The target was a bacterial amidase.

Target sequence: MQTIAYNRDAAVAYAKKWAFHRNPRYYNFDKVGGDCTNFVSQCIYAGCHVMNYTKDTGWYYSSPSNRAAGWSGVPYLYQFLISNRGIGPYASEVPQSMAEPGDIIQLGRYNGVWYHSLLITEKTDLDLLIATHTQDASGRPLSDYIRDQTRFLHIEGARQ

Starting minibinder sequence: DVDFDDLDDLVKNFKKMSKKEFKKHFLKYFRKQAKKYGGVDPDEIEEDVSKNFDAFYDFIKEFVDAGGKDPAFLESQFDEQIENFAQ

Predicted complex (target, then binder):
């Protein structure tokens, strides 16, 4: 098992290309809760091209009915990325100042519900610009979001 | 008229209900979640979920038919739905 670099430019390019469209290779979750984490997982995949097919606890998409919770679920993407010591991408939780384009932001409530995943597309002096689905956005500033809590997942790389 | 307080109960009892019965409990679930979140009008989210109910039902049916029992990813999707109204 070898470590490979996460291609941040590829992840960001994917995010910009698909921010206002739906890639037909994936199920569209817009009318079934929302598509944000499915979209963010696609961006990460564009940056590493490696899934983890561990049943239930991995990070994979084969079909709408055969995918990991971590592929489309906000808290499950977090848990997978933070704890992954095997195949696929892995991340560290970092302060906002250490987040970079291609990294992930998640929004939460004080009651402990984490409900939104965002892909960082650009870092400015004062803000982070993001792309996400449902509501679709590209280049939207993080400061425009109303939220109680924010966490930043810095993707360190991937293993294959 | 059983009151299902969480999505796990809805999933566990999915096959025991008609589509109409499931819809009634499903809409009540979203109303409760809207009140819990605050800042979301329960009537508005109920109307939206009701409008899209066939899509929700088919999605849950596929999940259950494939042997799914853990509602974790369903919960995440439905929390995202509620937050789209809170914006």
């Amino acid at each position: 098992m070898q470590t490979i670099a996460y291609n941040r430019d590829a992840a960001v390019a994917y995010a910009k290309k698909w921010a206002f469209h739906r890639n037909p290779r994936y199920y569209n979750f817009d009318k079934v809760g929302g598509d944000c984490t499915n979209f963010v997982s696609q961006c990460i995949y564009a940056g590493c091209h490696v899934m983890n097919y561990t049943k239930d606890t991995g990070w994979y998409y084969s079909s709408p009915s055969n995918r990991a919770a971590g592929w489309s679920g906000v808290p499950y993407l977090y848990q997978f990325l933070i704890s992954n010591r095997g195949i696929g991408p892995y991340a560290s939780e970092v302060p906002q100042s250490m987040a970079e384009p291609g990294d992930i932001i998640q929004l939460g409530r004080y009651n402990g519900v984490w409900y939104h995943s965002l892909l960082i597309t650009e870092k400015t002096d004062l803000d982070l610009l993001i792309a996400t689905h449902t509501q679709d956005a590209s280049g939207r500033p993080l400061s425009d979001y109303i939220r109680d809590q924010t966490r930043f997942l810095h993707i360190e790389g991937a293993r294959q | 008229d059983v009151d299902f307080d969480d999505l796990d109960d809805l999933v566990k009892n999915f096959k025991k209900m008609s589509k109409k019965e499931f819809k009634k409990h499903f809409l009540k679930y979203f109303r409760k979640q809207a009140k819990k979140y605050g800042g979301v009008d329960p009537d508005e989210i109920e109307e939206d979920v009701s409008k899209n109910f066939d899509a929700f039902y088919d999605f849950i049916k596929e999940f259950v038919d494939a042997g799914g029992k853990d509602p974790a990813f369903l919960e995440s999707q439905f929390d995202e739905q509620i937050e789209n109204f809170a914006q």

All structures and changes in binding described here were computed predictions, and none was confirmed by measurement.

## Design 1: positions 37 and 76

Introducing Y to I at position 37 and S to E at position 76 into the binder decreased its predicted affinity. The substitutions lay in helices 2 and 4, respectively. Neither this design nor the starting one could be placed reliably on the target, so contacts offered no explanation. The starting design remained the baseline.

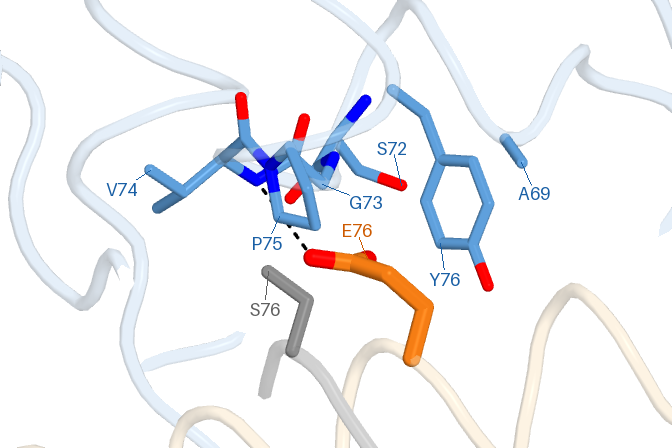
S to E at binder position 76, with the old side chain gray, the new one orange and target residues including S72, P75 and Y76 blue. Only one of the repeated predictions is pictured each time, with dashes for its possible hydrogen bonds; the text counts only contacts that most of the models share.

## Design 2: position 72

The form with A to K at position 72 was predicted to grip the target about as tightly as the baseline. Adding a positive charge here on helix 4 left the binding mode uncertain, and the substitution was dropped.

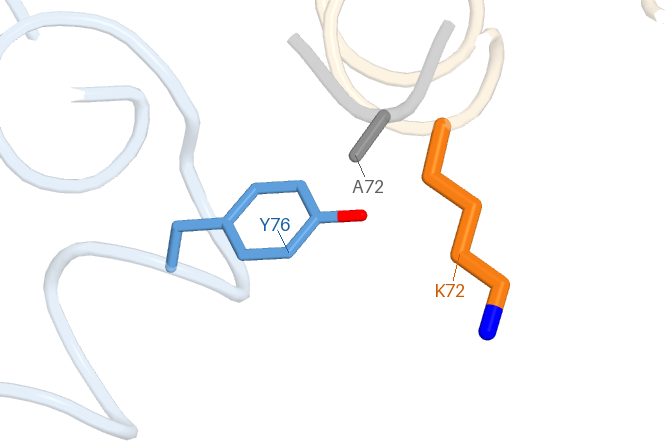
A to K at binder position 72, with target Y76.

## Design 3: position 80

After E to T at position 80, predicted affinity roughly held. Removing this negative charge from helix 4 produced no dependable model of the complex, and the baseline kept E80.

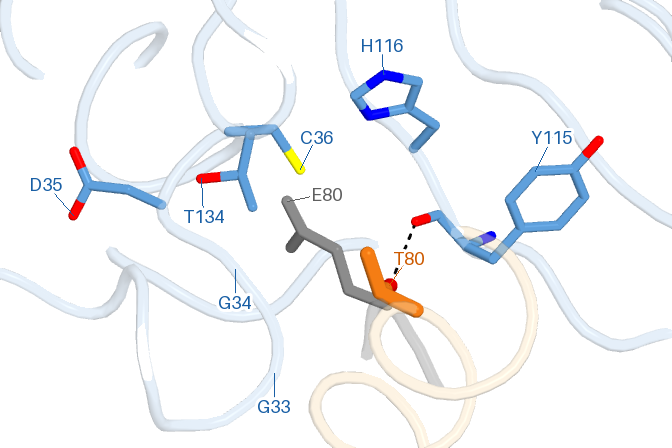
E to T at binder position 80, with target residues including G33, G34 and Y115.

## Design 4: position 77

Introducing Q to K at position 77 greatly increased predicted affinity. The binder now took up a well-defined position, with K77 on helix 4 hydrogen bonding to the backbone of target G34 and S72. Lysine carries a charged amino group on a long, flexible arm, which probably let it bridge carbonyl oxygens from separate stretches of the target. This design became the baseline.

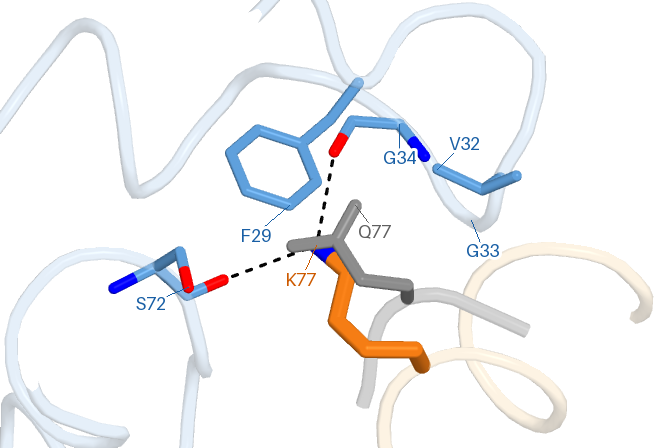
Q to K at binder position 77, with target residues including G33, G34 and S72.

## Design 5: position 81

The form with Q to T at position 81, in helix 4, had about the same modelled grip. Glutamine had rested against target G33 and hydrogen bonded to its backbone. Threonine kept only the hydrogen bond, suggesting that the extra packing mattered little. Q81 was retained.

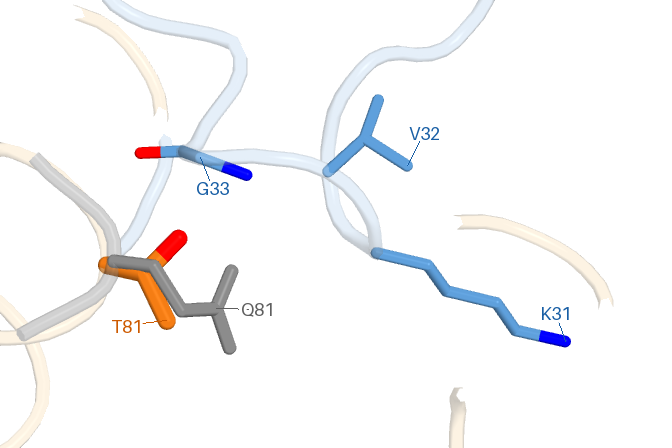
Q to T at binder position 81, with target K31, V32 and G33.

## Design 6: position 76

With S to Q at position 76, computed affinity stayed about level. Serine on helix 4 had touched target P75, while the longer glutamine also reached target Y76 and hydrogen bonded to the backbone of W114. Binder F73 and K77 gained packing, but D79 lost contact with target V113. The added contacts brought no clear benefit, and the baseline stood.

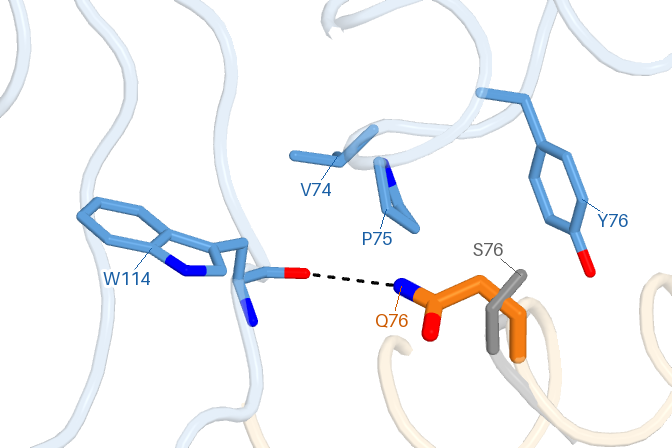
S to Q at binder position 76, with target V74, P75, Y76 and W114.

## Design 7: position 56

Introducing F to H at position 56, in helix 3, increased predicted affinity. Phenylalanine had lain against target V32. Histidine preserved that contact and added a hydrogen bond to the backbone of target K31, so a polar ring may have suited this loop better. Meanwhile, binder K77 gained contact with target G33, and binder E80 traded target V74 and Y115 for G34. H56 joined K77 in the baseline.

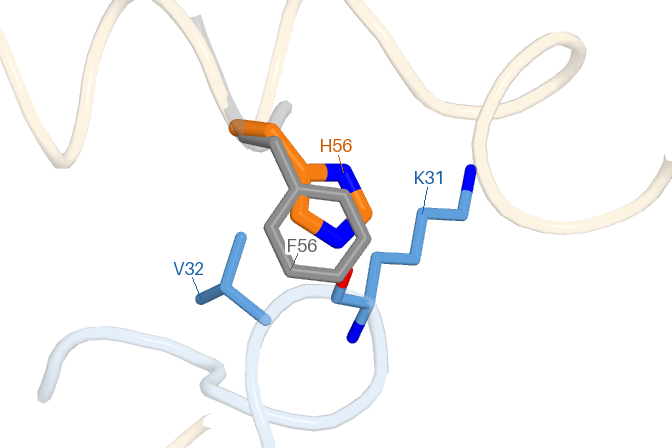
F to H at binder position 56, with target K31 and V32.

## Design 8: leucine at position 73

The form with F to L at position 73 was predicted to grip far less tightly. The phenylalanine, on helix 4, had nestled against target A69, S72, G73 and Y76, with its own backbone hydrogen bonded to Y76. Leucine touched only target R67 and A69 and lost that bond, while other contacts along the helix rearranged. The broad, flat ring probably helped seat the helix, and F73 was kept.

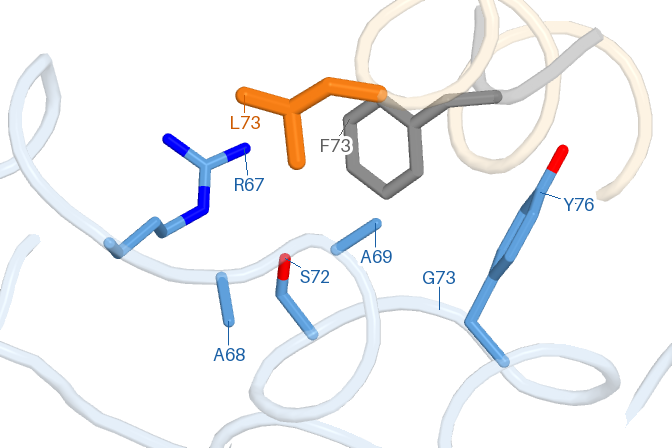
F to L at binder position 73, with target residues including R67, A69 and Y76.

## Design 9: valine at position 73

As a result of F to V at position 73, predicted affinity fell sharply. The binder no longer had a reliable placement. Valine was probably too short to span target A69 and Y76 as phenylalanine had, and the baseline was unchanged.

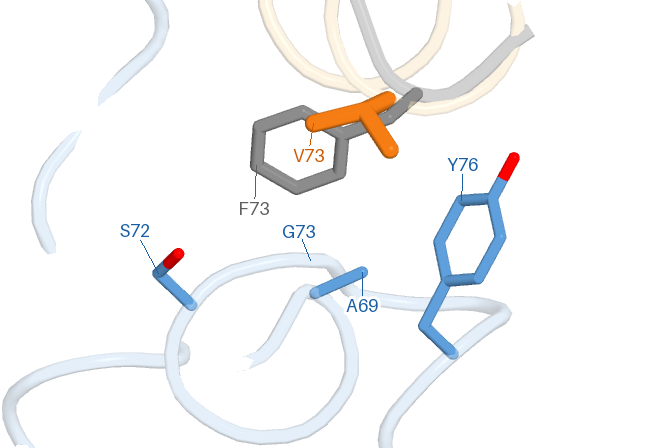
F to V at binder position 73, overlaid on the baseline's pose, with target A69, S72, G73 and Y76.

## Design 10: isoleucine at position 73

Introducing F to I at position 73 greatly decreased predicted affinity. Again the binding mode became uncertain, suggesting that hydrophobicity alone could not replace the ring. Like valine, isoleucine branches close to the backbone, which may also have fitted the helix poorly. It was discarded.

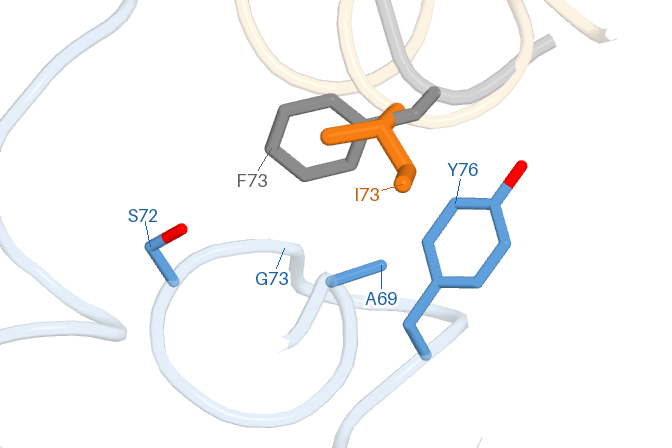
F to I at binder position 73, overlaid on the baseline's pose, with target A69, S72, G73 and Y76.

## Design 11: positions 68 and 83

The form with G to K at position 68 and E to I at position 83 was predicted to grip more tightly. Position 68, in a binder loop, made no lasting target contact before or after. On helix 4, isoleucine gave up glutamate's salt bridge to target R109 but still lay against R109 and Y115. Binder E80 regained contact with Y115, and binder N84 gained a hydrogen bond to that residue's backbone.

A nonpolar side chain may have suited the tyrosine ring and the hydrocarbon stem of arginine, although neither substitution was tested alone. Both entered the baseline.

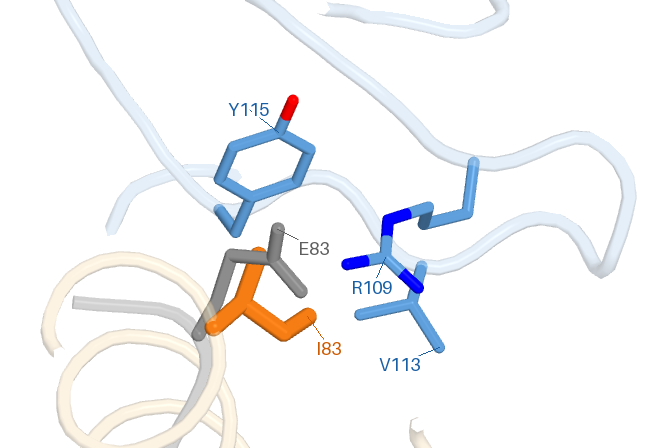
E to I at binder position 83, with target R109, V113 and Y115.

## Design 12: leucine at position 73 revisited

As a result of F to L at position 73 in the updated baseline, predicted affinity decreased. This time leucine reproduced phenylalanine's contacts with target A69 and Y76, including the backbone hydrogen bond. Binder H56 also recovered a contact with target V32 that had lapsed in the baseline. These contacts did not explain the loss, though leucine may have covered the same surface less fully. F73 stayed.

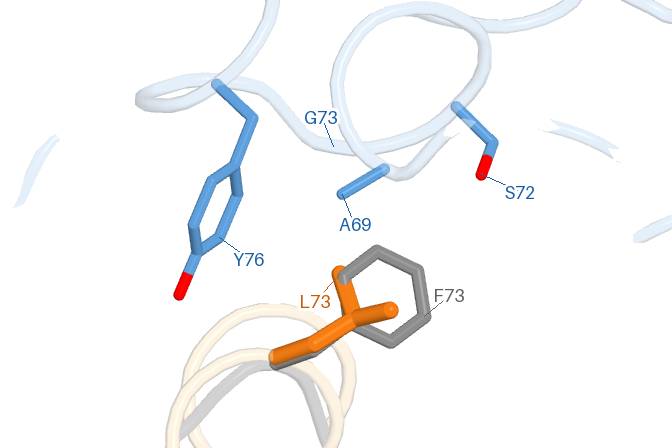
F to L at binder position 73, with target A69, S72, G73 and Y76.

## Design 13: positions 73 and 84

Introducing F to D at position 73 and N to H at position 84 greatly decreased computed affinity. Aspartate exchanged the contacts with target A69 and Y76 for a salt bridge to target R67, while binder E62 lost its own bridge to that arginine. Farther along helix 4, histidine matched asparagine in touching target H116 and hydrogen bonding to the backbone of Y115. Losing the ring seemed the likelier cause, but the effects were not separated. Neither substitution was kept.

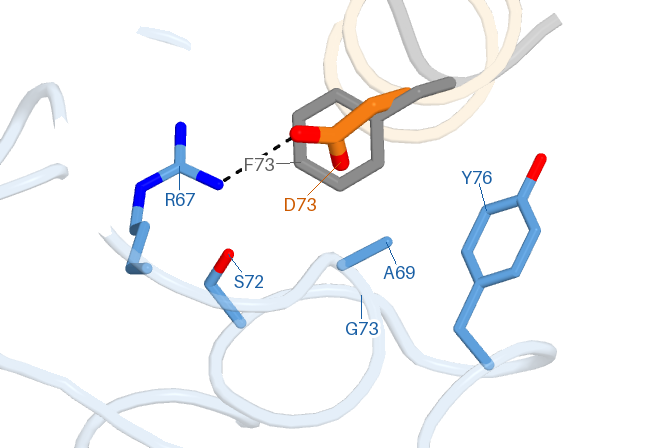
F to D at binder position 73, with target residues including R67, A69 and Y76.

## Design 14: position 48

The form with D to Y at position 48, in helix 3, was expected to grip about as tightly as the baseline. Aspartate had made no persistent contact, whereas tyrosine hydrogen bonded to the backbone of target D30. Binder Y37 and H56 also picked up target V113 and V32, respectively. The new bond may only have replaced one to water, and D48 was retained.

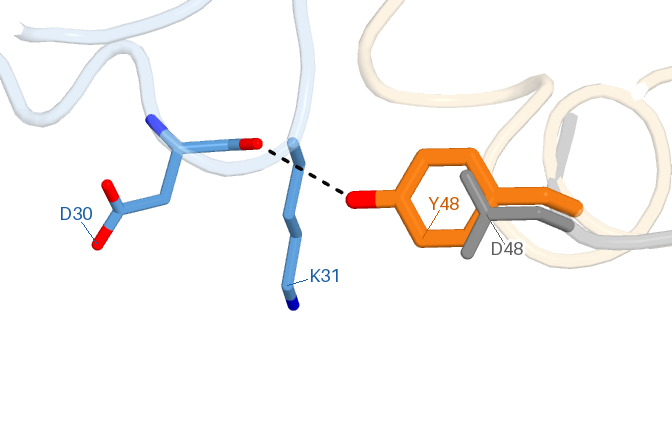
D to Y at binder position 48, with target D30 and K31.

## Design 15: positions 73 and 80

As a result of F to L at position 73 and E to Q at position 80, predicted affinity dropped steeply. Leucine kept target A69 but switched its other packing and its backbone hydrogen bond from Y76 to R67. Glutamine kept target G33 and hydrogen bonded to the backbone of Y115 instead of lying against that residue.

The whole binder shifted, gaining contacts with target Y27, K31 and P64. Binder E62 lost target S65 and R67, and binder Q81 lost the bond between its backbone and that of target G33. Leucine alone had already been unfavorable, so glutamine's role was unclear. Both were set aside.

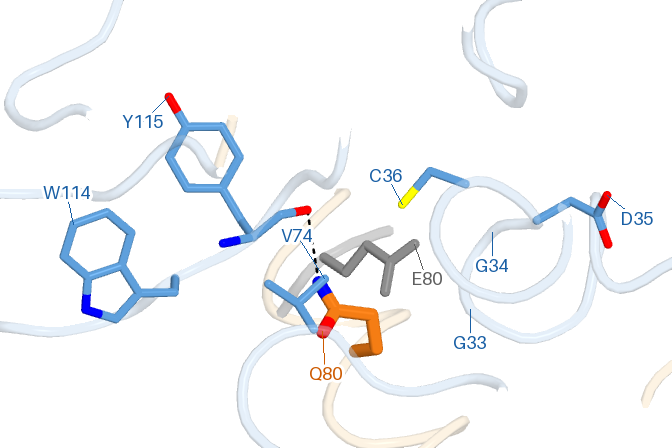
E to Q at binder position 80, with target residues including G33, G34 and Y115.

## Design 16: position 77 revisited

Introducing K to S at position 77 greatly decreased predicted affinity. Lysine had touched target G33 and linked the backbones of G34 and S72, whereas the serine design had no well-defined position on the target. Serine can form hydrogen bonds, but like the original glutamine it is uncharged and shorter than lysine, so reach, charge or both probably mattered. K77 stayed.

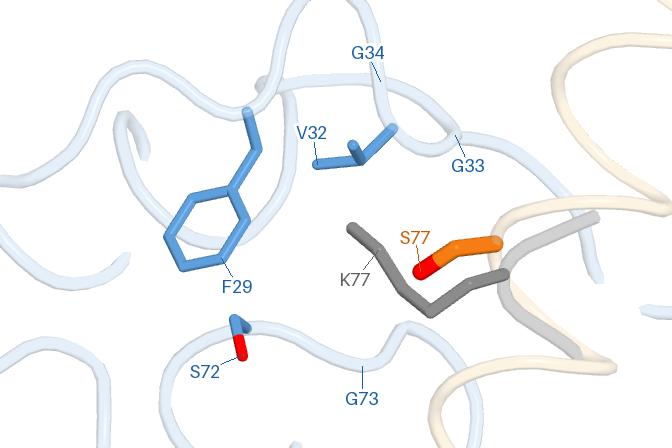
K to S at binder position 77, with target residues including G33, G34 and S72.

## What the predictions favored

Design 11 was the best overall, with far stronger predicted binding than the start. It carried F to H at position 56, G to K at position 68, Q to K at position 77 and E to I at position 83.

Final sequence: DVDFDDLDDLVKNFKKMSKKEFKKHFLKYFRKQAKKYGGVDPDEIEEDVSKNFDAHYDFIKEFVDAGKKDPAFLESKFDEQIINFAQ

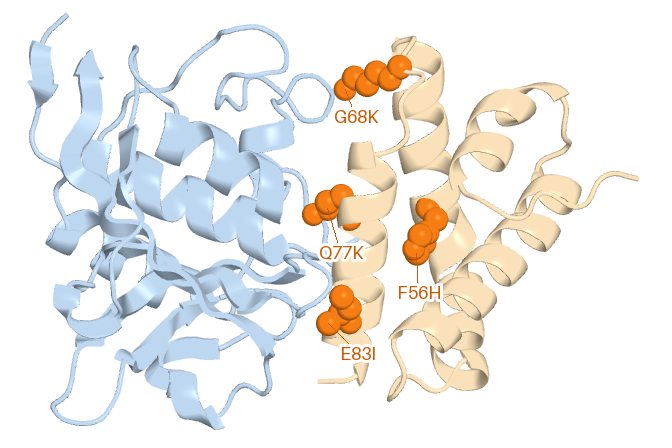
The whole final complex, with the target pale blue, the binder pale orange and side chains that differ from the start as orange spheres.

The predictions favored an interface built on binder helix 4. Above all, they called for a long, positive lysine at position 77 to bond with the backbone of target G34 and S72, and an aromatic phenylalanine at position 73 against target A69 and Y76. Along the same helix, S76 met target P75, E80 and Q81 met G33, and N84 met Y115 and H116. Nonpolar I83 beside target R109 and Y115 was favored, though only tested together with binder K68.

Helix 3 added support, with N52 against target K31, F59 against F29 and V32, and acidic E62 paired with R67. Histidine was preferred to phenylalanine at position 56, although its contacts did not persist in the final model.

The predictions argued against shorter, neutral side chains at position 77 and against leucine, valine or isoleucine at position 73. Aspartate there also fared badly as part of a pair, despite its new salt bridge. Extra hydrogen bonds from positions 48 and 76 brought no clear gain, so the models favored preserving K77 and F73 over simply adding contacts.